The target is the copper chaperone PCu(A)C from Pseudoalteromonas.

Target sequence: MYKRIMSALWMLLAVQSQAAEEALTIDSVVPSHMELAFPNDAKVYPDSSDFTVLNTVLMSNDSGERFATVTLKNQSSGRRTLTQKHLLALTANGQRIMPMELSEHFNGGETLSLTLSFGESKFPLLQVYTRN

Starting binder sequence: MELESKIFPANVSLEEIMEFLNKEYMPEGERFVSIEIAMFYRNFDILRAIDEDGKEYYFAVERDSDYKEVYFFKKQ

Co-folded model of the target and the binder:
Amino acid sequence: MYKRIMSALWMLLAVQSQAAEEALTIDSVVPSHMELAFPNDAKVYPDSSDFTVLNTVLMSNDSGERFATVTLKNQSSGRRTLTQKHLLALTANGQRIMPMELSEHFNGGETLSLTLSFGESKFPLLQVYTRN
Amino acid sequence: MELESKIFPANVSLEEIMEFLNKEYMPEGERFVSIEIAMFYRNFDILRAIDEDGKEYYFAVERDSDYKEVYFFKKQ
Repeated sequence: MYKRIMSALWMLLAVQSQAAEEALTIDSVVPSHMELAFPNDAKVYPDSSDFTVLNTVLMSNDSGERFATVTLKNQSSGRRTLTQKHLLALTANGQRIMPMELSEHFNGGETLSLTLSFGESKFPLLQVYTRN
Repeated sequence: MELESKIFPANVSLEEIMEFLNKEYMPEGERFVSIEIAMFYRNFDILRAIDEDGKEYYFAVERDSDYKEVYFFKKQ
């Protein structure tokens, strides 16, 4: 148990220390219409949910691992659980990829910020989105 | 739909890239009227090209010291 916690903290610290000084950080989400203007007919949607993306900070490291810190709101009055199936990211080559496995509980109306891992990708992420 | 690419010299201008995309990507009678770098990622730029109707299109450009590689989807 404690070894897993240390490994997770180590990864978080390493990402923060390496990304904070030299990485370009985009403070705003690329508008949702971007996916509609991207000339890719492979339209894939995540599972329907009551989650809305309010903000996205896209990040990566030198090995090409892609991350996003996403601010999400549970728009419903009831408790909801966010899983990887409720989210997709659009990559710069038009692929839609799911984040790595996650499970996060939101109270009704709650807003949380989460750092999501999308694994390695040659192409950067452009947008992270849900489906209402 | 296939992802294709075109390699340019590293000093290629955005206008040269736009002219290429107008010729090879856009349907006859349609064209981009402006192009700009929208985002930067390490060794990638994301270009935003705007057509005559104001519709936005995004293209990935891989940067290297010697070249730029522009990725686009081939028209069917």

Every structure and effect here is computed rather than measured, and comes from comparing predicted interfaces.

We begin with Y41L and F73Y in the binder, a pair predicted to be favorable against this target. The starting design has no reliable placement, but this mutant does. Its L41, on strand 2, rests against target D27 and P124. On strand 5, Y73 lies against target P39 and N40 and hydrogen bonds to N40 and the backbone of N93. Tyrosine's added hydroxyl may help fix the orientation, though the changes arrive together. This becomes the running best.

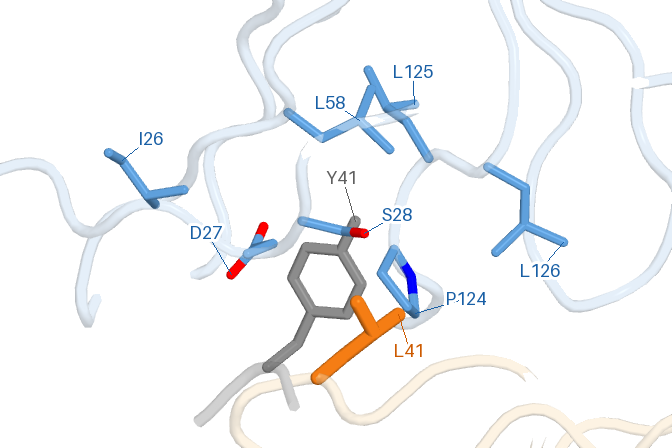
Y41L near target D27, P124 and L126, with the old side chain gray, the new one orange and target residues blue. Only one of the repeated predictions is pictured each time, with dashes for its possible hydrogen bonds; only those that persist from model to model count as bonds in the text.

Here R42L with F44K lowers predicted binding sharply. In the running best, the binder's loop residue R42 forms a salt bridge with target D62 and hydrogen bonds to T25 and the backbone of S60 and N61. Binder F44, on strand 3, lies against target K122, F123 and P124. The mutant cannot be placed with confidence. Leucine cannot make arginine's side-chain bonds, and lysine probably suits a largely nonpolar patch poorly, especially beside another lysine. We keep neither.

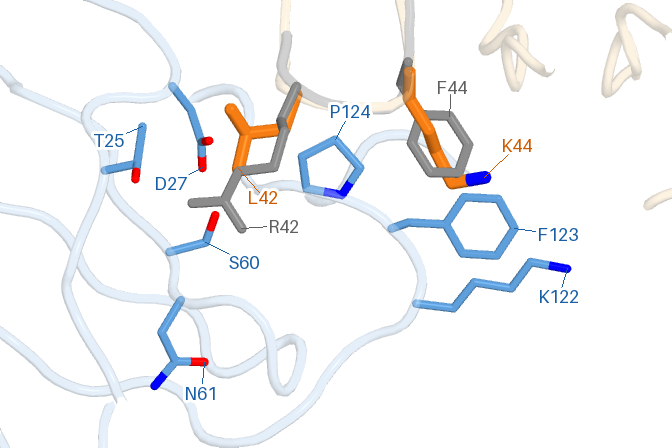
R42L and F44K, laid onto the earlier pose, near target T25, S60, N61, F123 and P124.

Next come R42K, E62Q and Y73Q; relative to the running best, predicted binding deteriorates. The placement is again uncertain. Lysine keeps the charge at binder position 42 but offers fewer hydrogen bonds. Glutamine cannot form binder E62's salt bridge to target K122, nor replace the Y73 ring against target P39. Any of these could matter, and all are dropped.

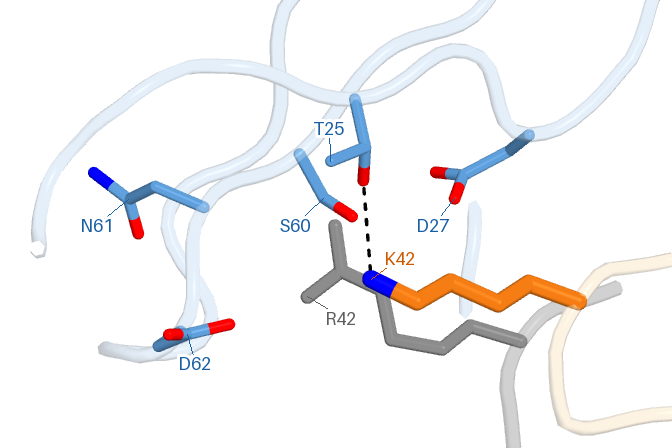
R42K near target T25, S60, N61 and D62.

E56K alone has essentially no predicted effect against the target. Binder E56, on strand 4, only grazes target A37, and the lysine finds no lasting partner, while binder Y73 loses its packing against target N40. With so little contact here, reversing the charge seems to matter little. The running best stands.

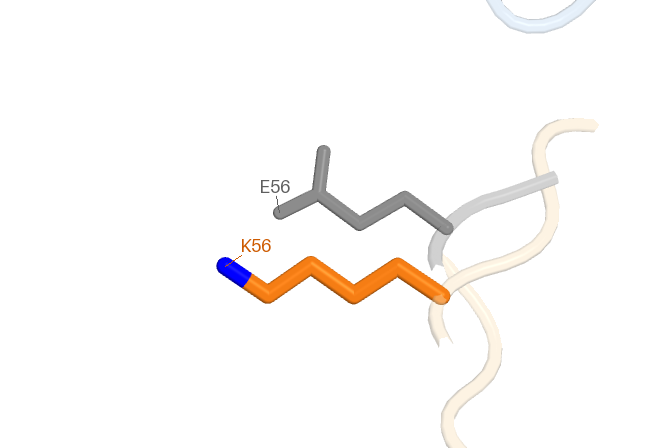
E56K, with no target residue close enough to be drawn.

In this mutant, M39L with Y73F weakens predicted binding. Binder M39, on strand 2, had been touching target L126, and now the whole arrangement is in doubt. Branched leucine may fit less well than flexible methionine, and phenylalanine lacks the hydroxyl that Y73 can offer to target N40 and N93. We cannot separate the effects, and we discard both changes.

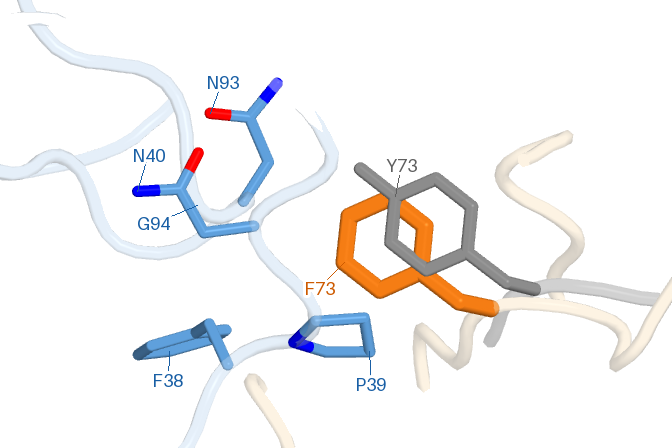
Y73F near target P39, N40 and N93.

Now take M39L, Y58V and Y71M: compared with the running best, modelled binding declines. Binder Y58, on strand 4, had covered target L36 and F38. Binder Y71, on strand 5, had hydrogen bonded to target K122 and leaned on F123. No dependable pose remains. M39L recurs, which makes it a suspect, but losing either tyrosine could also contribute. Nothing carries forward.

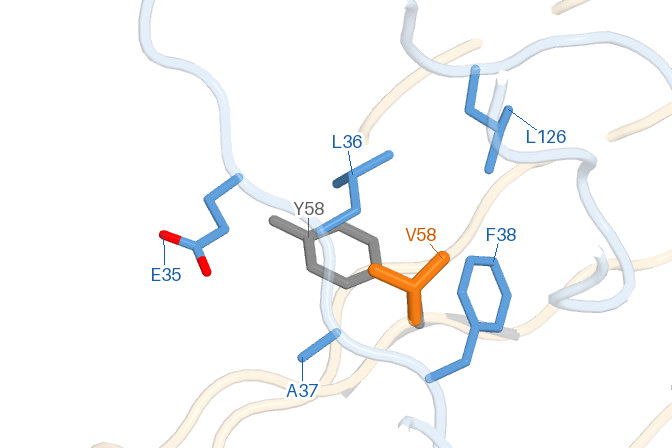
Y58V, laid onto the earlier pose, near target L36, A37 and F38.

The combination R42P, E56K and Y58S is predicted to be favorable. Binder P42 gives up arginine's polar network and sits against target D27. Binder S58 still touches target F38 and now hydrogen bonds with the backbone of A37, including a main-chain pairing. Binder K56 forms a salt bridge with target E35, and binder Y71 gains packing against target K122.

Remember that E56K did nothing alone. Perhaps the small serine lets strand 4 approach the target loop, bringing the lysine within reach. All three changes enter the running best.

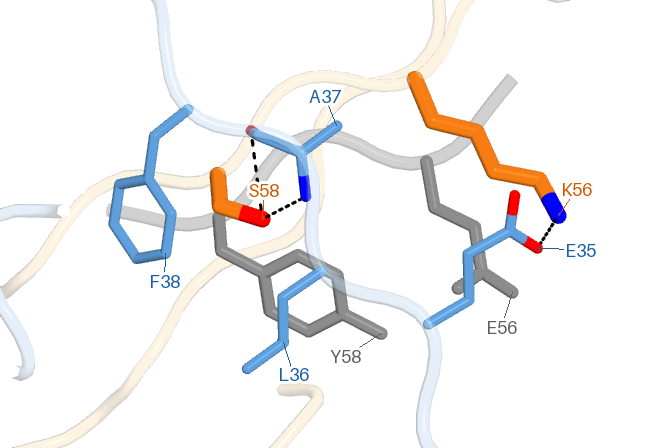
Y58S and E56K beside target E35, L36, A37 and F38.

Here F44W raises predicted binding. In the running best, binder F44 touches target F123 and P124; tryptophan keeps both and reaches K122 too. The gain comes even though binder I46 loses touch with target A92. Because this is a single change, we can credit it, and the likely reason is that the broader ring covers more of the patch. We keep W44.

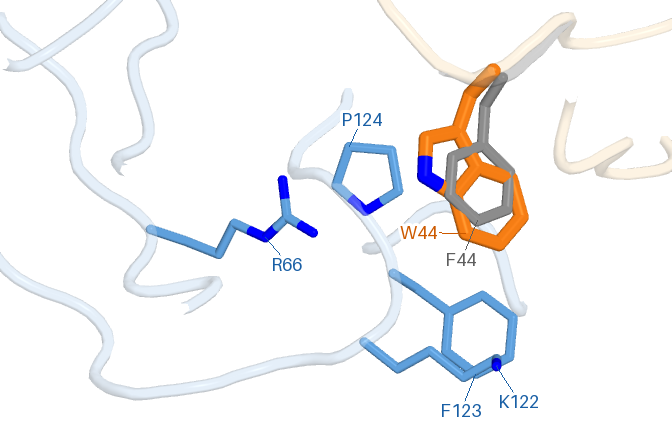
F44W beside target K122, F123 and P124.

With P42R and Y57H, predicted binding stays about level with the running best. The restored binder arginine hydrogen bonds to target T25 and S60, and makes a salt bridge and a backbone bond with D27. Binder position 57 merely brushes target A37 either way. Elsewhere, binder L41 gains target L126, while binder M1 loses target P39 and binder R48 loses its bond to the target E35 backbone. The new polar bonds bring no net gain, so we leave this mutant behind.

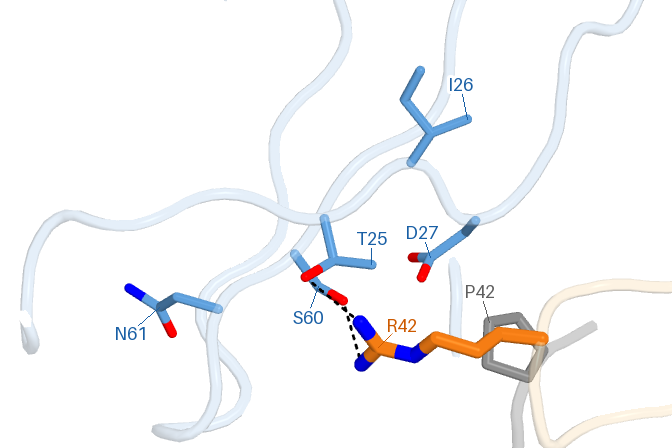
P42R near target T25, D27 and S60.

Together, L3Q, Y25F and E62D are predicted to be unfavorable. On binder strand 1, L3 had rested on target F123; glutamine instead meets and hydrogen bonds to N93. Binder D62, shorter than glutamate, loses the salt bridge to target K122. In the binder's helix, F25 touches target P39 as tyrosine did. Binder I46 regains target A92, but W44 slips off target K122. A looser hold on the K122–F123 loop plausibly explains the decline, and the changes are dropped.

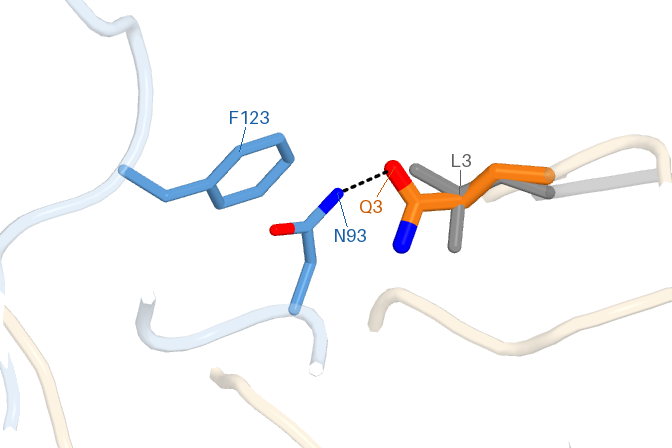
L3Q near target N93 and F123.

M1L, at the binder's tip, keeps predicted binding steady. Methionine touches target P39 and N40, whereas leucine touches only N40, and binder R48 loses its bond to the target E35 backbone. These contacts appear dispensable. The running best is unchanged.

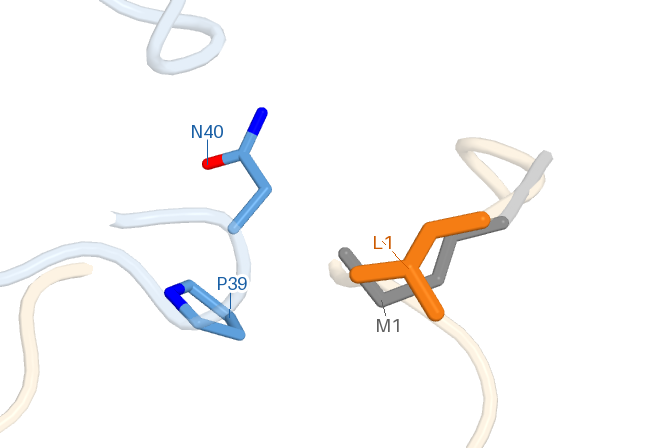
M1L beside target P39 and N40.

Next are I37V, R48L and D64K; relative to the running best, predicted binding improves. Binder positions 37 and 64 have no sustained target contact before or after. On strand 3, binder L48 gives up arginine's hydrogen bond to the target E35 backbone and only skims that residue. Meanwhile binder I46 gains packing with target F38, and binder K56 with target E35. The benefit may be indirect, through better seating of neighbors. All three are retained.

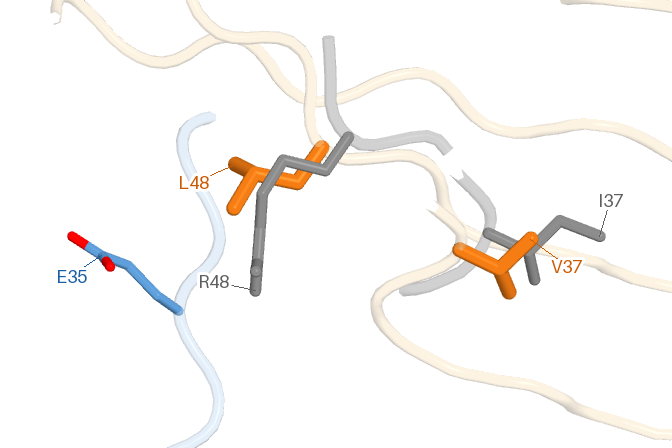
R48L and I37V, with target E35.

F8L with Y57H comes out favorable in the prediction. Binder position 8 has no lasting contact with the target in either form, and position 57 still just grazes target A37. The contacts do not explain this gain, and neither change has been tested alone. Both join the running best.

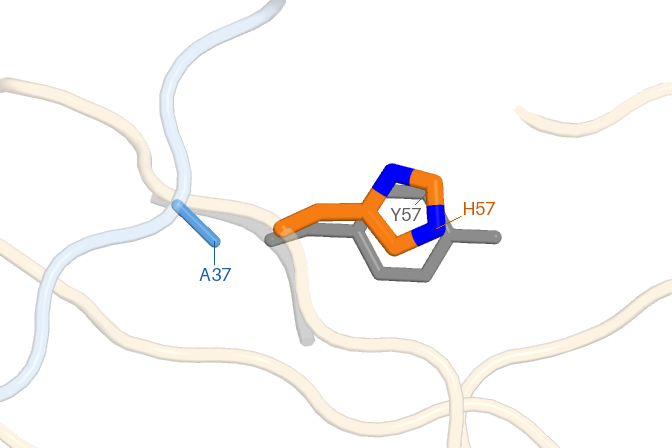
Y57H near target A37.

Here A38P with E62K reduces predicted binding. Binder position 38 stays at the fringe of target M34, E35 and L36, but proline lacks a backbone NH and may strain strand 2. Binder E62, by now only lightly touching target K122, becomes a lysine with no stable contact, and the like charges may repel. We adopt neither.

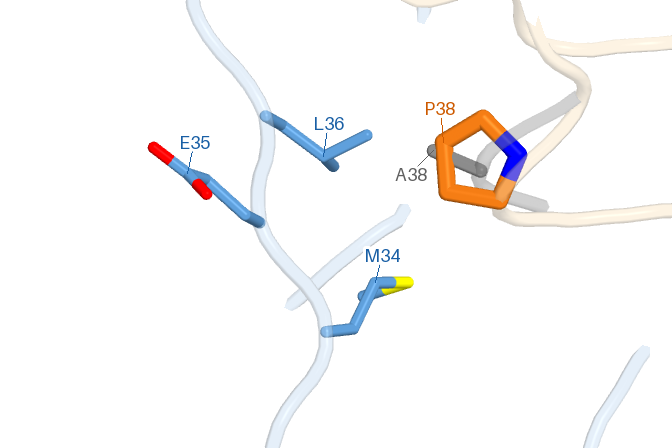
A38P near target M34, E35 and L36.

For L41V, I46V and F59L, modelled binding falls far below the running best. Binder V41 still meets target D27 and P124. Binder V46 keeps target L126 but loses F38, and binder L59 loses phenylalanine's faint contact with that same residue. Binder W44 picks up target K122, which is not enough. Each change shrinks a nonpolar side chain, so thinner packing, particularly over target F38, is a reasonable inference. None is kept.

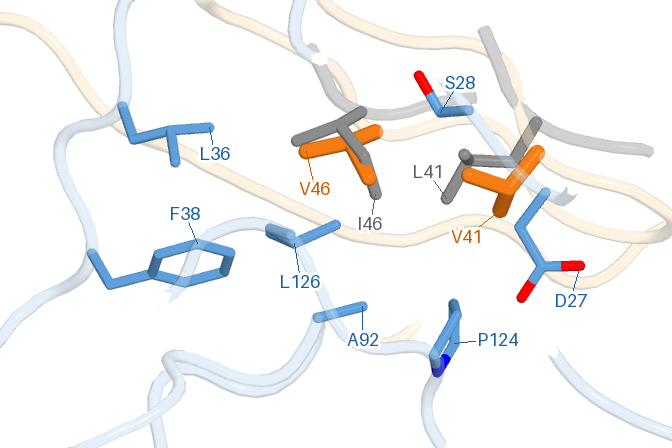
L41V and I46V near target D27, F38, P124 and L126.

M1G, K23R and E36S together are predicted to be favorable. Glycine removes the binder's M1 contact with target P39, while binder positions 23 and 36 make no persistent target contact before or after. The contacts offer no explanation for the improvement. All three changes carry forward.

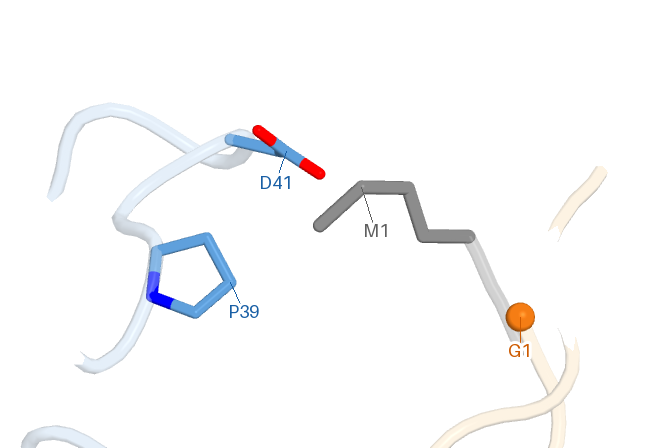
M1G near target P39 and D41.

That mutant is the best overall, with a confidently modelled interface and predicted binding far better than the start.

Final binder sequence: GELESKILPANVSLEEIMEFLNREYMPEGERFVSISVAMFLPNWDILLAIDEDGKKHSFAVERKSDYKEVYFYKKQ

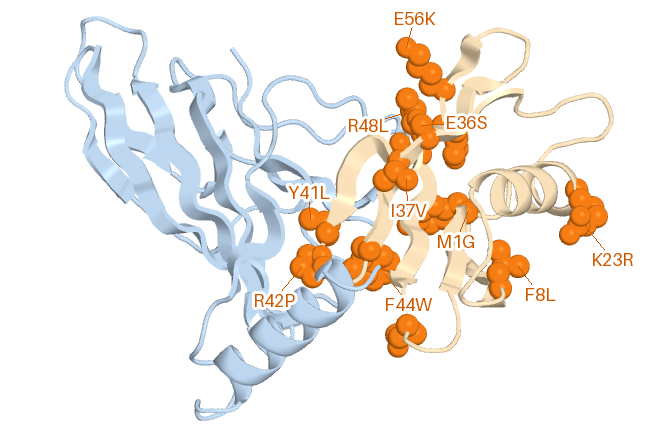
The final complex, with the target pale blue, the binder pale orange and side chains that differ from the start as orange spheres.

So what does this target want? The predictions favor a binder sheet with substantial nonpolar side chains: M39 against target M34 and L126, L41 against target D27 and P124, and I46 against target F38 and L126. They favor a large aromatic at binder position 44, over target F123 and P124, where tryptophan over phenylalanine is the one gain isolated by a single change. Binder L3 and Y71 also cover target F123, and binder A60 meets target A92.

Around that packing, the predictions favor a few well-placed polar groups. A small serine at binder position 58 pairs with the target A37 backbone, and binder K56 bridges to target E35, with binder L48 alongside. Tyrosines at binder positions 71 and 73 hydrogen bond to target K122 and the N93 backbone. At binder position 42, by target D27, both proline and arginine appear workable.

The predictions lean against shrinking binder positions 41 and 46, placing lysine at 44, making 3 polar, putting proline at 38, or replacing M39, E62, Y71 or Y73. Each of those warnings comes from combined changes, so treat it as a likely hazard whose individual cost is unknown.